Designing a nanobody against SecB

Target, preprotein translocase subunit SecB from Bacteroidota: MLEAQKAAFSFESFKVPKFSYDEGNHLGTELNVGFLPSGQYNSESGKFELTLKFVTHDVGNENKVVFELTSISIFKFSPAVPFNEIPPFFYKNAIAIIFPYIRSFISTLTLQADTKLLKLGLMNLSNLEKPLIANTTEV

Starting nanobody, numbered sequentially along the chain: QVQLQESGGGLVQAGGSLRLSCAASGSTVSEYVMGWYRQAPGKQRELVAVIDDDKIYNADSVKGRFTISRDNAKNTVYLQMDSLRPEDTAVYYCNALDLLRGAREYWGQGTQVTVSS

Co-folded model of the target and the binder:
């Protein structure tokens, strides 16, 4: 009973505490795009802190970082649940909730920096649940 | 670009054990988030276990019974399945996720596991 087993959670906040853009590191023609999700959960408060790092590397310039963004998103389970009772589909849903904020940030930067280097294509974001789940720890 | 080949599936009685292997070629498994999925007839494919570097996740339905592991020297990921139940009957798929190259996924062909009562 998937719907009957959903935990109640809310999306509390999103911020980008760190980013960098160095056009000078782009000397080659190819950029690789990477994602690095992780989480920290406090089972007493029900607070889930999701960190998602987005990075582009210039393959033709020793894989130097052209763009880096670290986002922090806060979710709250009300009531708090034990760590082992976080429903597995929370991780996929959390990624889906925060990605439009990241896309909006990058779109704004693209316009202001007059660049096309940071274009996000169509991506299957559901697969990011794996690294998020694996890199989530209890605090 | 990695190619994945599963092996180790078969027919086993309830309470028995199997070890699935996922041999990788073309790249090293340590560069990927590796996982096992399964799909029973008429059901959606579901995540069973994940290994990312030294971090491991197991789905609640298999926790304590299944163990994912990685042998970098053999470039192989394993799923040790103990205390098997008829509801574990499914096609098991190995999956590699390349976080550094656009979150691209690579899939094995699948291996059938059948658990008889």
């Amino acid at each position: 009973m998937l719907e009957a087993q959903k935990a109640a959670f809310s999306f509390e906040s999103f911020k980008v505490p760190k980013f960098s853009y160095d056009e000078g590191n782009h000397l080659g023609t190819e950029l690789n795009v990477g994602f690095l999700p992780s989480g920290q959960y406090n089972s007493e408060s029900g607070k889930f802190e999701l960190t998602l790092k987005f990075v582009t590397h210039d393959v033709g310039n020793e894989n130097k970082v052209v763009f880096e963004l670290t986002s922090i998103s806060i979710f709250k389970f009300s009531p708090a649940v034990p760590f082992n009772e976080i429903p597995p589909f929370f991780y996929k849903n959390a990624i889906a909730i925060i990605f439009p904020y990241i896309r909006s940030f990058i779109s704004t930067l693209t316009l202001q920096a007059d660049t096309k280097l940071l274009k996000l294509g169509l991506m299957n974001l559901s697969n990011l649940e794996k690294p998020l789940i694996a890199n989530t720890t209890e605090v | 670009q990695v190619q994945l080949q599963e092996s180790g599936g078969g027919l086993v009685q309830a309470g028995g054990s199997l070890r699935l292997s996922c041999a990788a070629s073309g790249s090293t498994v340590s560069e990927y988030v590796m996982g096992w999925y399964r799909q029973a007839p008429g059901k959606q494919r579901e995540l069973v276990a994940v290994i990312d570097d030294d971090k491991i996740y197991n789905a609640d339905s298999v926790k304590g019974r299944f163990t994912i592991s990685r042998d970098n020297a053999k470039n192989t990921v394993y799923l040790q399945m103990d205390s098997l139940r008829p509801e574990d009957t499914a096609v098991y798929y190995c999956n590699a996720l390349d976080l550094l190259r656009g979150a691209r996924e690579y899939w094995g062909q699948g291996t059938q596991v059948t658990v008889s009562s």

All structures and binding outcomes here are model predictions, and none is an experimental finding.

1. Mutating the nanobody's leucine 99 to aspartate and leucine 100 to alanine, both in CDR3, gives a design that ranks far lower than its parent, the starting sequence. In the parent, Leu99 makes a backbone hydrogen bond with target Phe35 and rests against Pro131, while Leu100 only grazes the target strand at Asn32 to Gly34. The mutant has no reliable pose. A charge may be unwelcome beside Pro131, but either mutation could be responsible.

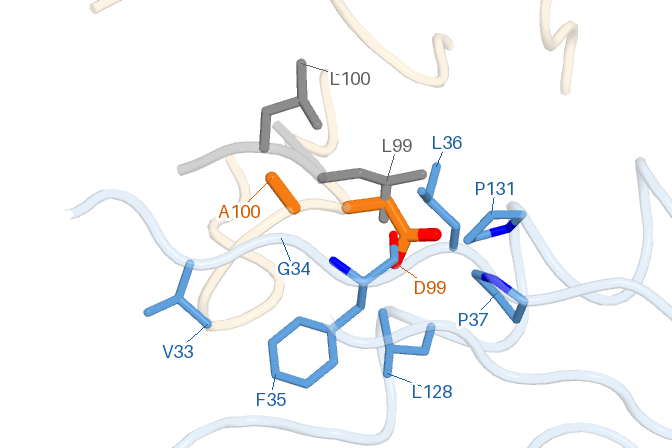
Leucine 99 to aspartate and leucine 100 to alanine, overlaid on the parent's pose near target Phe35 and Pro131, with old side chains gray, new ones orange and target residues blue. These views use one predicted model apiece and draw its polar contacts as dashes; the discussion ignores those that don't recur across predictions.

2. Lysine 55 to aspartate in CDR2, paired with arginine 101 to proline in CDR3, ranks far lower. The parent's Lys55 lies against Ala134 on a target helix, and its Arg101 brushes target Asn32 and Val33. The model cannot place the mutant with confidence. Aspartate shortens the side chain and reverses its charge, while proline constrains the loop, and their effects cannot be separated.

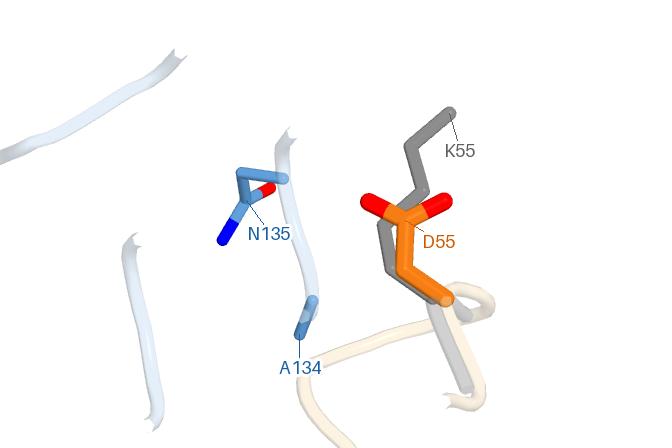
Lysine 55 to aspartate, overlaid on the parent's pose beside target Ala134 and Asn135.

3. With alanine 103 to glycine in CDR3, the design ranks far below the parent. Ala103 touches target Phe35 and hydrogen-bonds through its backbone to Asn127. Removing its methyl group leaves no dependable pose, probably because glycine both gives up nonpolar contact and loosens the loop.

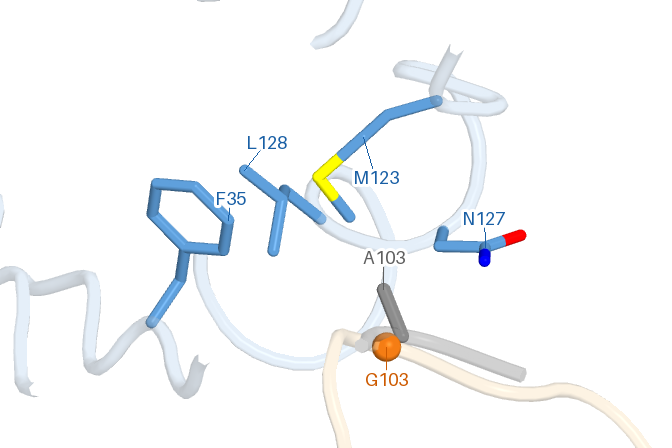
Alanine 103 to glycine, with target Phe35, Met123, Asn127 and Leu128.

4. Glutamate 105 to arginine, also in CDR3, ranks far lower. Glu105 sits against target Asn127 and forms a salt bridge with Lys130. Arginine would replace that attraction with repulsion between positive charges, a likely reason the predicted binding mode becomes uncertain.

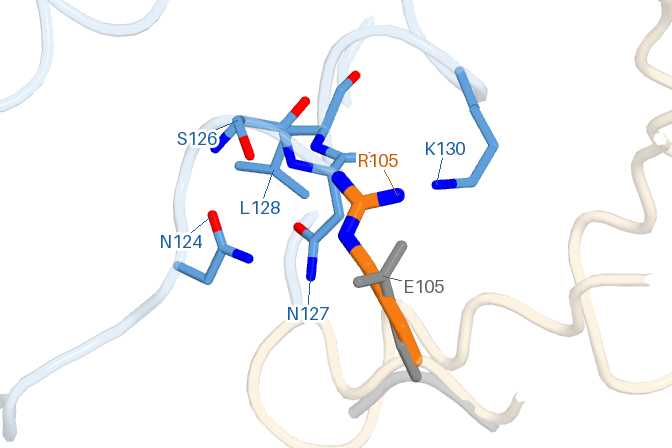
Glutamate 105 to arginine, overlaid on the parent's pose near target Asn127 and Lys130.

5. Combining valine 33 to isoleucine in CDR1 with leucine 99 to phenylalanine ranks the design far lower. The nanobody's Val33 contacts target Lys130 and Pro131, and Leu99 shares that proline. No convincing complex emerges. Both replacements are hydrophobic but larger, so crowding around Pro131 is plausible, from either or both.

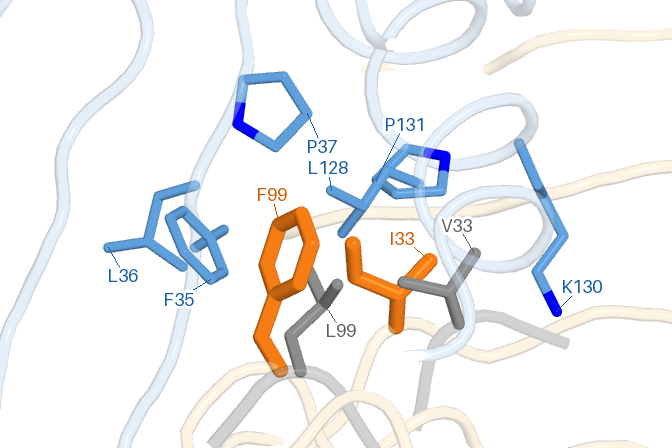
Valine 33 to isoleucine and leucine 99 to phenylalanine, with target Phe35, Lys130 and Pro131.

6. Aspartate 52 to tryptophan in CDR2 ranks far higher, and this design becomes the parent. Asp52 hydrogen-bonds to target Asn135, whereas Trp52 lies against both Asn135 and Pro131. These residues are about a helical turn apart, and the broad indole ring can span them. Covering that surface appears to be worth more than the lost hydrogen bond.

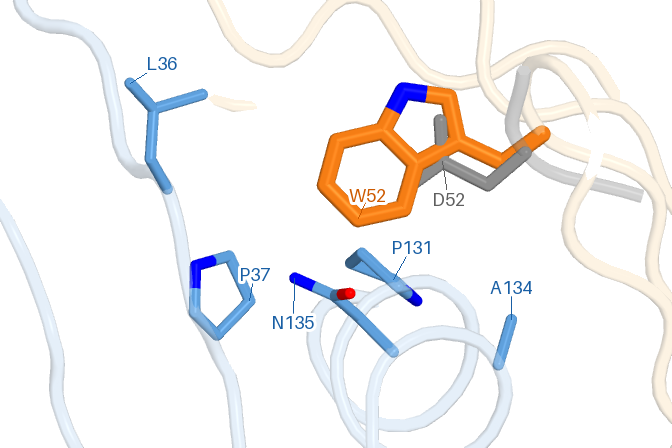
Aspartate 52 to tryptophan, with target Leu36, Pro131 and Asn135.

7. Valine 50 to threonine together with tryptophan 52 to tyrosine ranks far below the new parent. Val50, in CDR2, nestles against target Lys130 and Ala134, next to the patch Trp52 covers. The mutant cannot be docked with confidence. Threonine puts a hydroxyl into a nonpolar contact and tyrosine offers a smaller ring, so either could account for the drop.

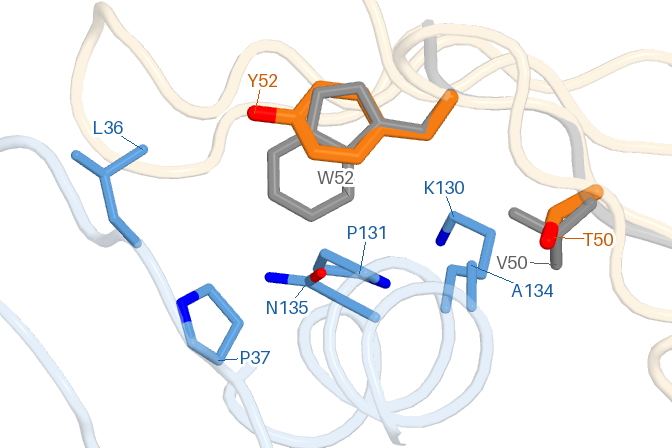
Valine 50 to threonine and tryptophan 52 to tyrosine, overlaid on the parent's pose near target Lys130, Pro131, Ala134 and Asn135.

8. The design carrying leucine 97 to isoleucine and leucine 99 to tryptophan ranks far lower. Leu97, in CDR3, fits against target Asn127, Lys130 and Pro131, with Leu99 also on Pro131. The mutant's placement is unresolved. Isoleucine moves the branch point toward the backbone and tryptophan adds considerable bulk, and either might spoil a close fit.

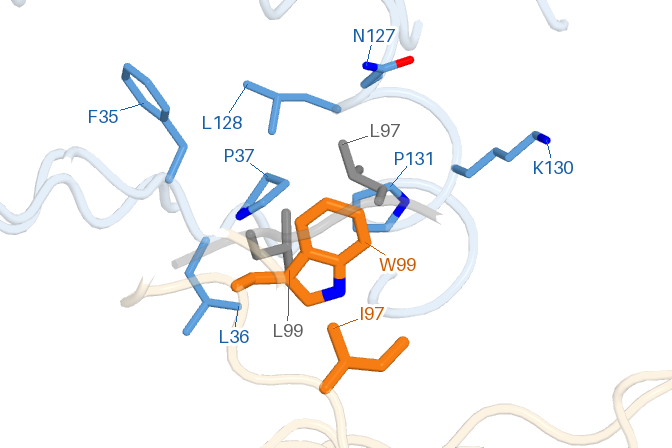
Leucine 97 to isoleucine and leucine 99 to tryptophan, with target Phe35, Asn127, Lys130 and Pro131.

9. Changing tryptophan 52 to proline ranks far lower. The ring that covers target Pro131 and Asn135 is gone, and no trustworthy pose remains. Proline is probably too short to span those residues, and it may also distort CDR2.

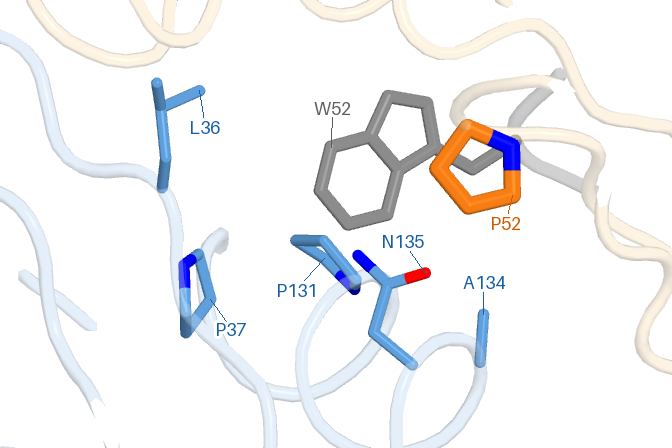
Tryptophan 52 to proline, with target Pro131, Ala134 and Asn135.

10. Alanine 103 to proline ranks lower than the parent. Pro103 keeps the contact with target Phe35 and also touches Leu125, Asn127 and Leu128. Elsewhere, the nanobody's Leu99 and Leu100 reach target Leu36, and Arg101 reaches Asn32. However, the backbone hydrogen bond to Asn127 disappears, consistent with proline having no amide hydrogen. That loss may outweigh the added contacts.

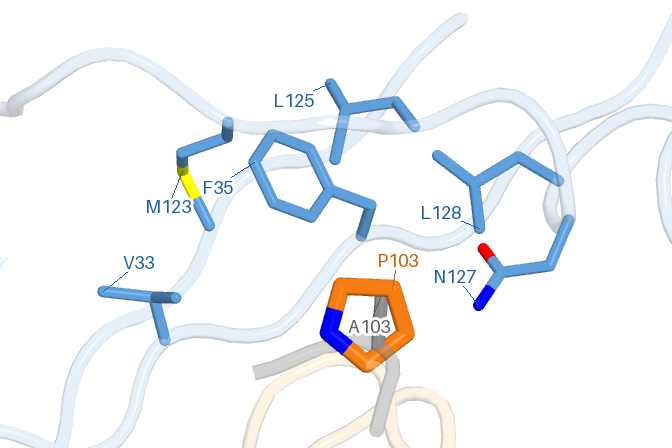
Alanine 103 to proline, with target Phe35, Leu125, Asn127 and Leu128.

11. On its own, leucine 99 to arginine ranks far lower. Leu99 links the backbone to target Phe35 and supplies nonpolar contact with Pro131, whereas the arginine design finds no convincing pose. A long, charged side chain seems poorly suited here. This isolates position 99 and suggests that it may also contribute to the drops in the earlier pairs.

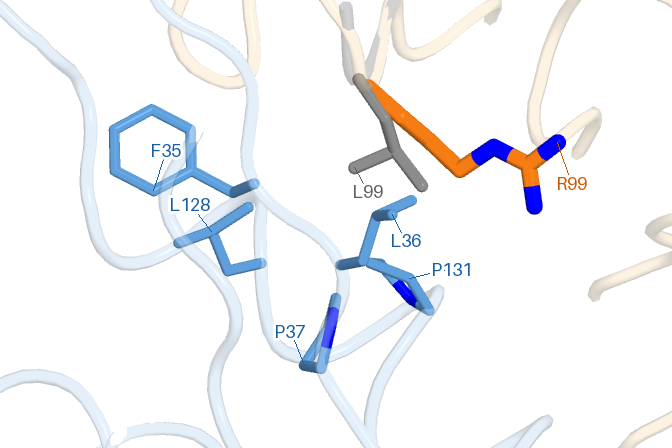
Leucine 99 to arginine, overlaid on the parent's pose near target Phe35, Leu36 and Pro131.

12. When CDR3 takes glycine 102 to alanine, the design ranks lower. Both residues make the same backbone hydrogen bond with target Val33, so the contacts do not explain the difference. Alanine may restrict the backbone without adding a useful interaction.

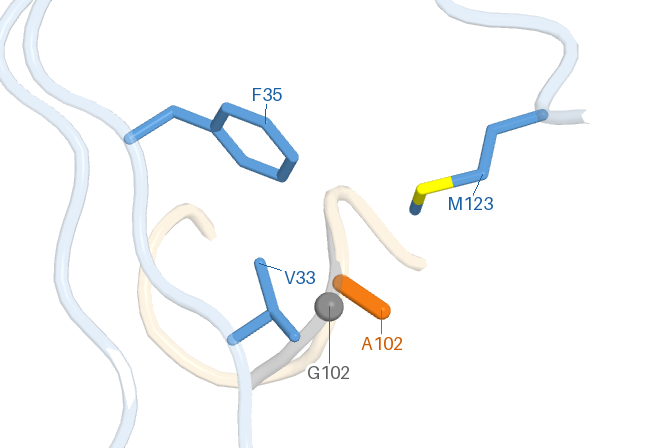
Glycine 102 to alanine, with target Val33, Phe35 and Met123.

13. Threonine 28 to serine in CDR1, along with alanine 103 to leucine, ranks higher, and both mutations join Trp52 in the parent. Neither residue at position 28 makes steady contact with the target. Leu103 retains the Phe35 contact and the backbone bond to Asn127 while extending to target Met123 and Leu128, and the nanobody's Arg101 now settles against Asn32. Filling this hydrophobic patch without losing the hydrogen bond is the likelier explanation, although neither mutation is tested alone.

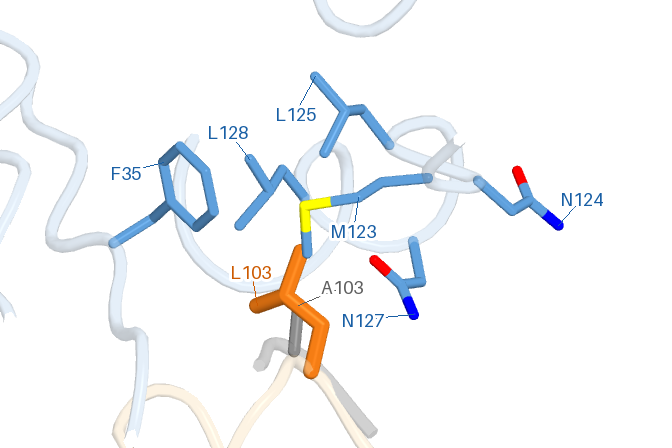
Alanine 103 to leucine, with target Phe35, Met123, Asn127 and Leu128.

14. Pairing glycine 102 to tyrosine with glutamate 105 to leucine ranks far lower. In the parent, Gly102 bonds to the backbone of target Val33 and Glu105 pairs with Lys130. The model finds no clear arrangement for the mutant. Leucine cannot form the salt bridge, and tyrosine may be too bulky beside the strand, but their contributions are unknown.

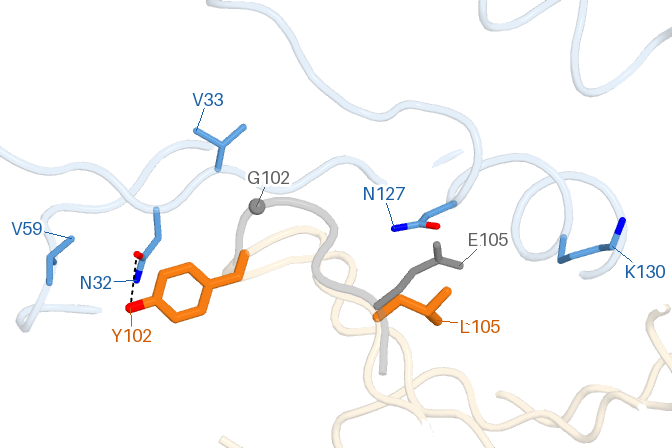
Glycine 102 to tyrosine and glutamate 105 to leucine, with target Asn32, Val33, Asn127 and Lys130.

15. Glycine 102 to asparagine ranks higher and is carried into the parent. Asn102 preserves the backbone-to-backbone bond with target Val33, and adds hydrogen bonds to Asn32 and, through its side chain, to the Val33 backbone. Its small amide apparently suits the polar edge of this strand, making bonds that alanine's methyl group cannot.

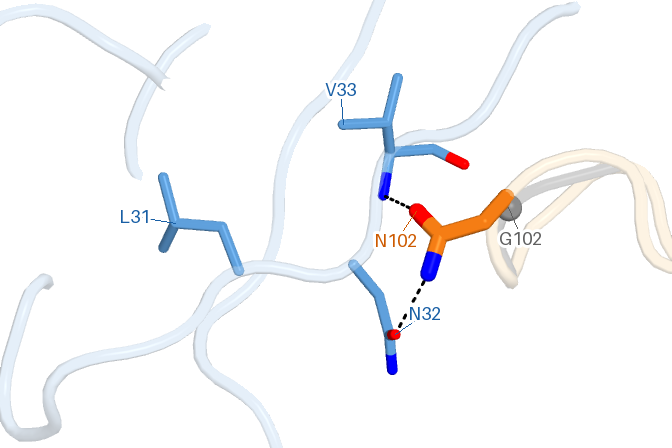
Glycine 102 to asparagine, with target Leu31, Asn32 and Val33.

16. With lysine 55 to phenylalanine and leucine 103 to phenylalanine, the design ranks far lower. In this parent, Lys55 rests on target Ala134 and Asn135, while Leu103 sits among Phe35, Leu125 and Leu128 and keeps its backbone bond to Asn127. The mutant yields no reliable complex. A rigid ring might overfill the site at 103 or fit badly at 55, and the pair does not distinguish these possibilities.

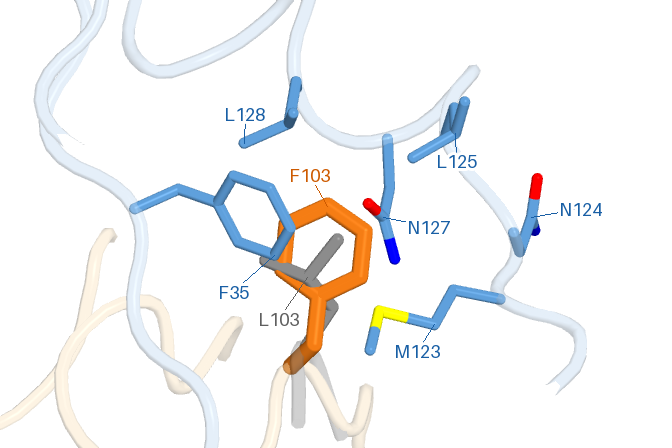
Leucine 103 to phenylalanine, overlaid on the parent's pose near target Phe35, Leu125, Asn127 and Leu128.

The best design overall is number 15, which carries Ser28, Trp52, Asn102 and Leu103. It ranks far higher than the starting nanobody and has a confidently predicted interface.

Its sequence: QVQLQESGGGLVQAGGSLRLSCAASGSSVSEYVMGWYRQAPGKQRELVAVIWDDKIYNADSVKGRFTISRDNAKNTVYLQMDSLRPEDTAVYYCNALDLLRNLREYWGQGTQVTVSS

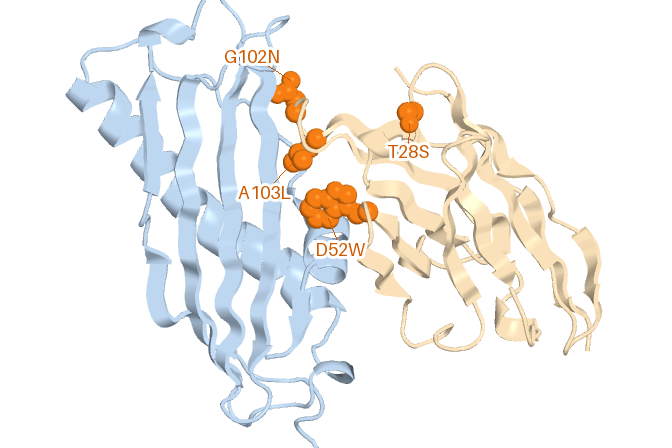
The whole final complex, with the target pale blue, the nanobody pale orange and the side chains that differ from the start as orange spheres.

The predictions favor a binder that grips both the target's helical face and the neighboring strand. Target Lys130 is central: the nanobody's Tyr37 and Asn95 hydrogen-bond to it, Glu105 supplies a negative charge, and Val33, Leu47, Val50 and Leu97 pack around it. Further along the helix, position 52 does best with a broad tryptophan ring over target Pro131 and Asn135, also reaching Leu36 in the final model. The nanobody's Lys55 and Tyr57 cover the stretch from target Ile133 to Asn135.

Along the strand, the predictions favor CDR3 backbone bonds to target Val33 and Phe35, with leucine at 99 and a small hydrogen-bonding side chain, asparagine, at 102. Position 103 appears to suit a medium-sized aliphatic residue that meets target Phe35, Leu125 and Leu128 while keeping its backbone bond to Asn127.

The mutations to avoid on these predictions are arginine at 99 or 105, proline at 52 or 103, glycine at 103 and alanine at 102. Aromatic residues at 55, 99, 102 and 103 appear only in low-ranking pairs, so the case against them is less certain.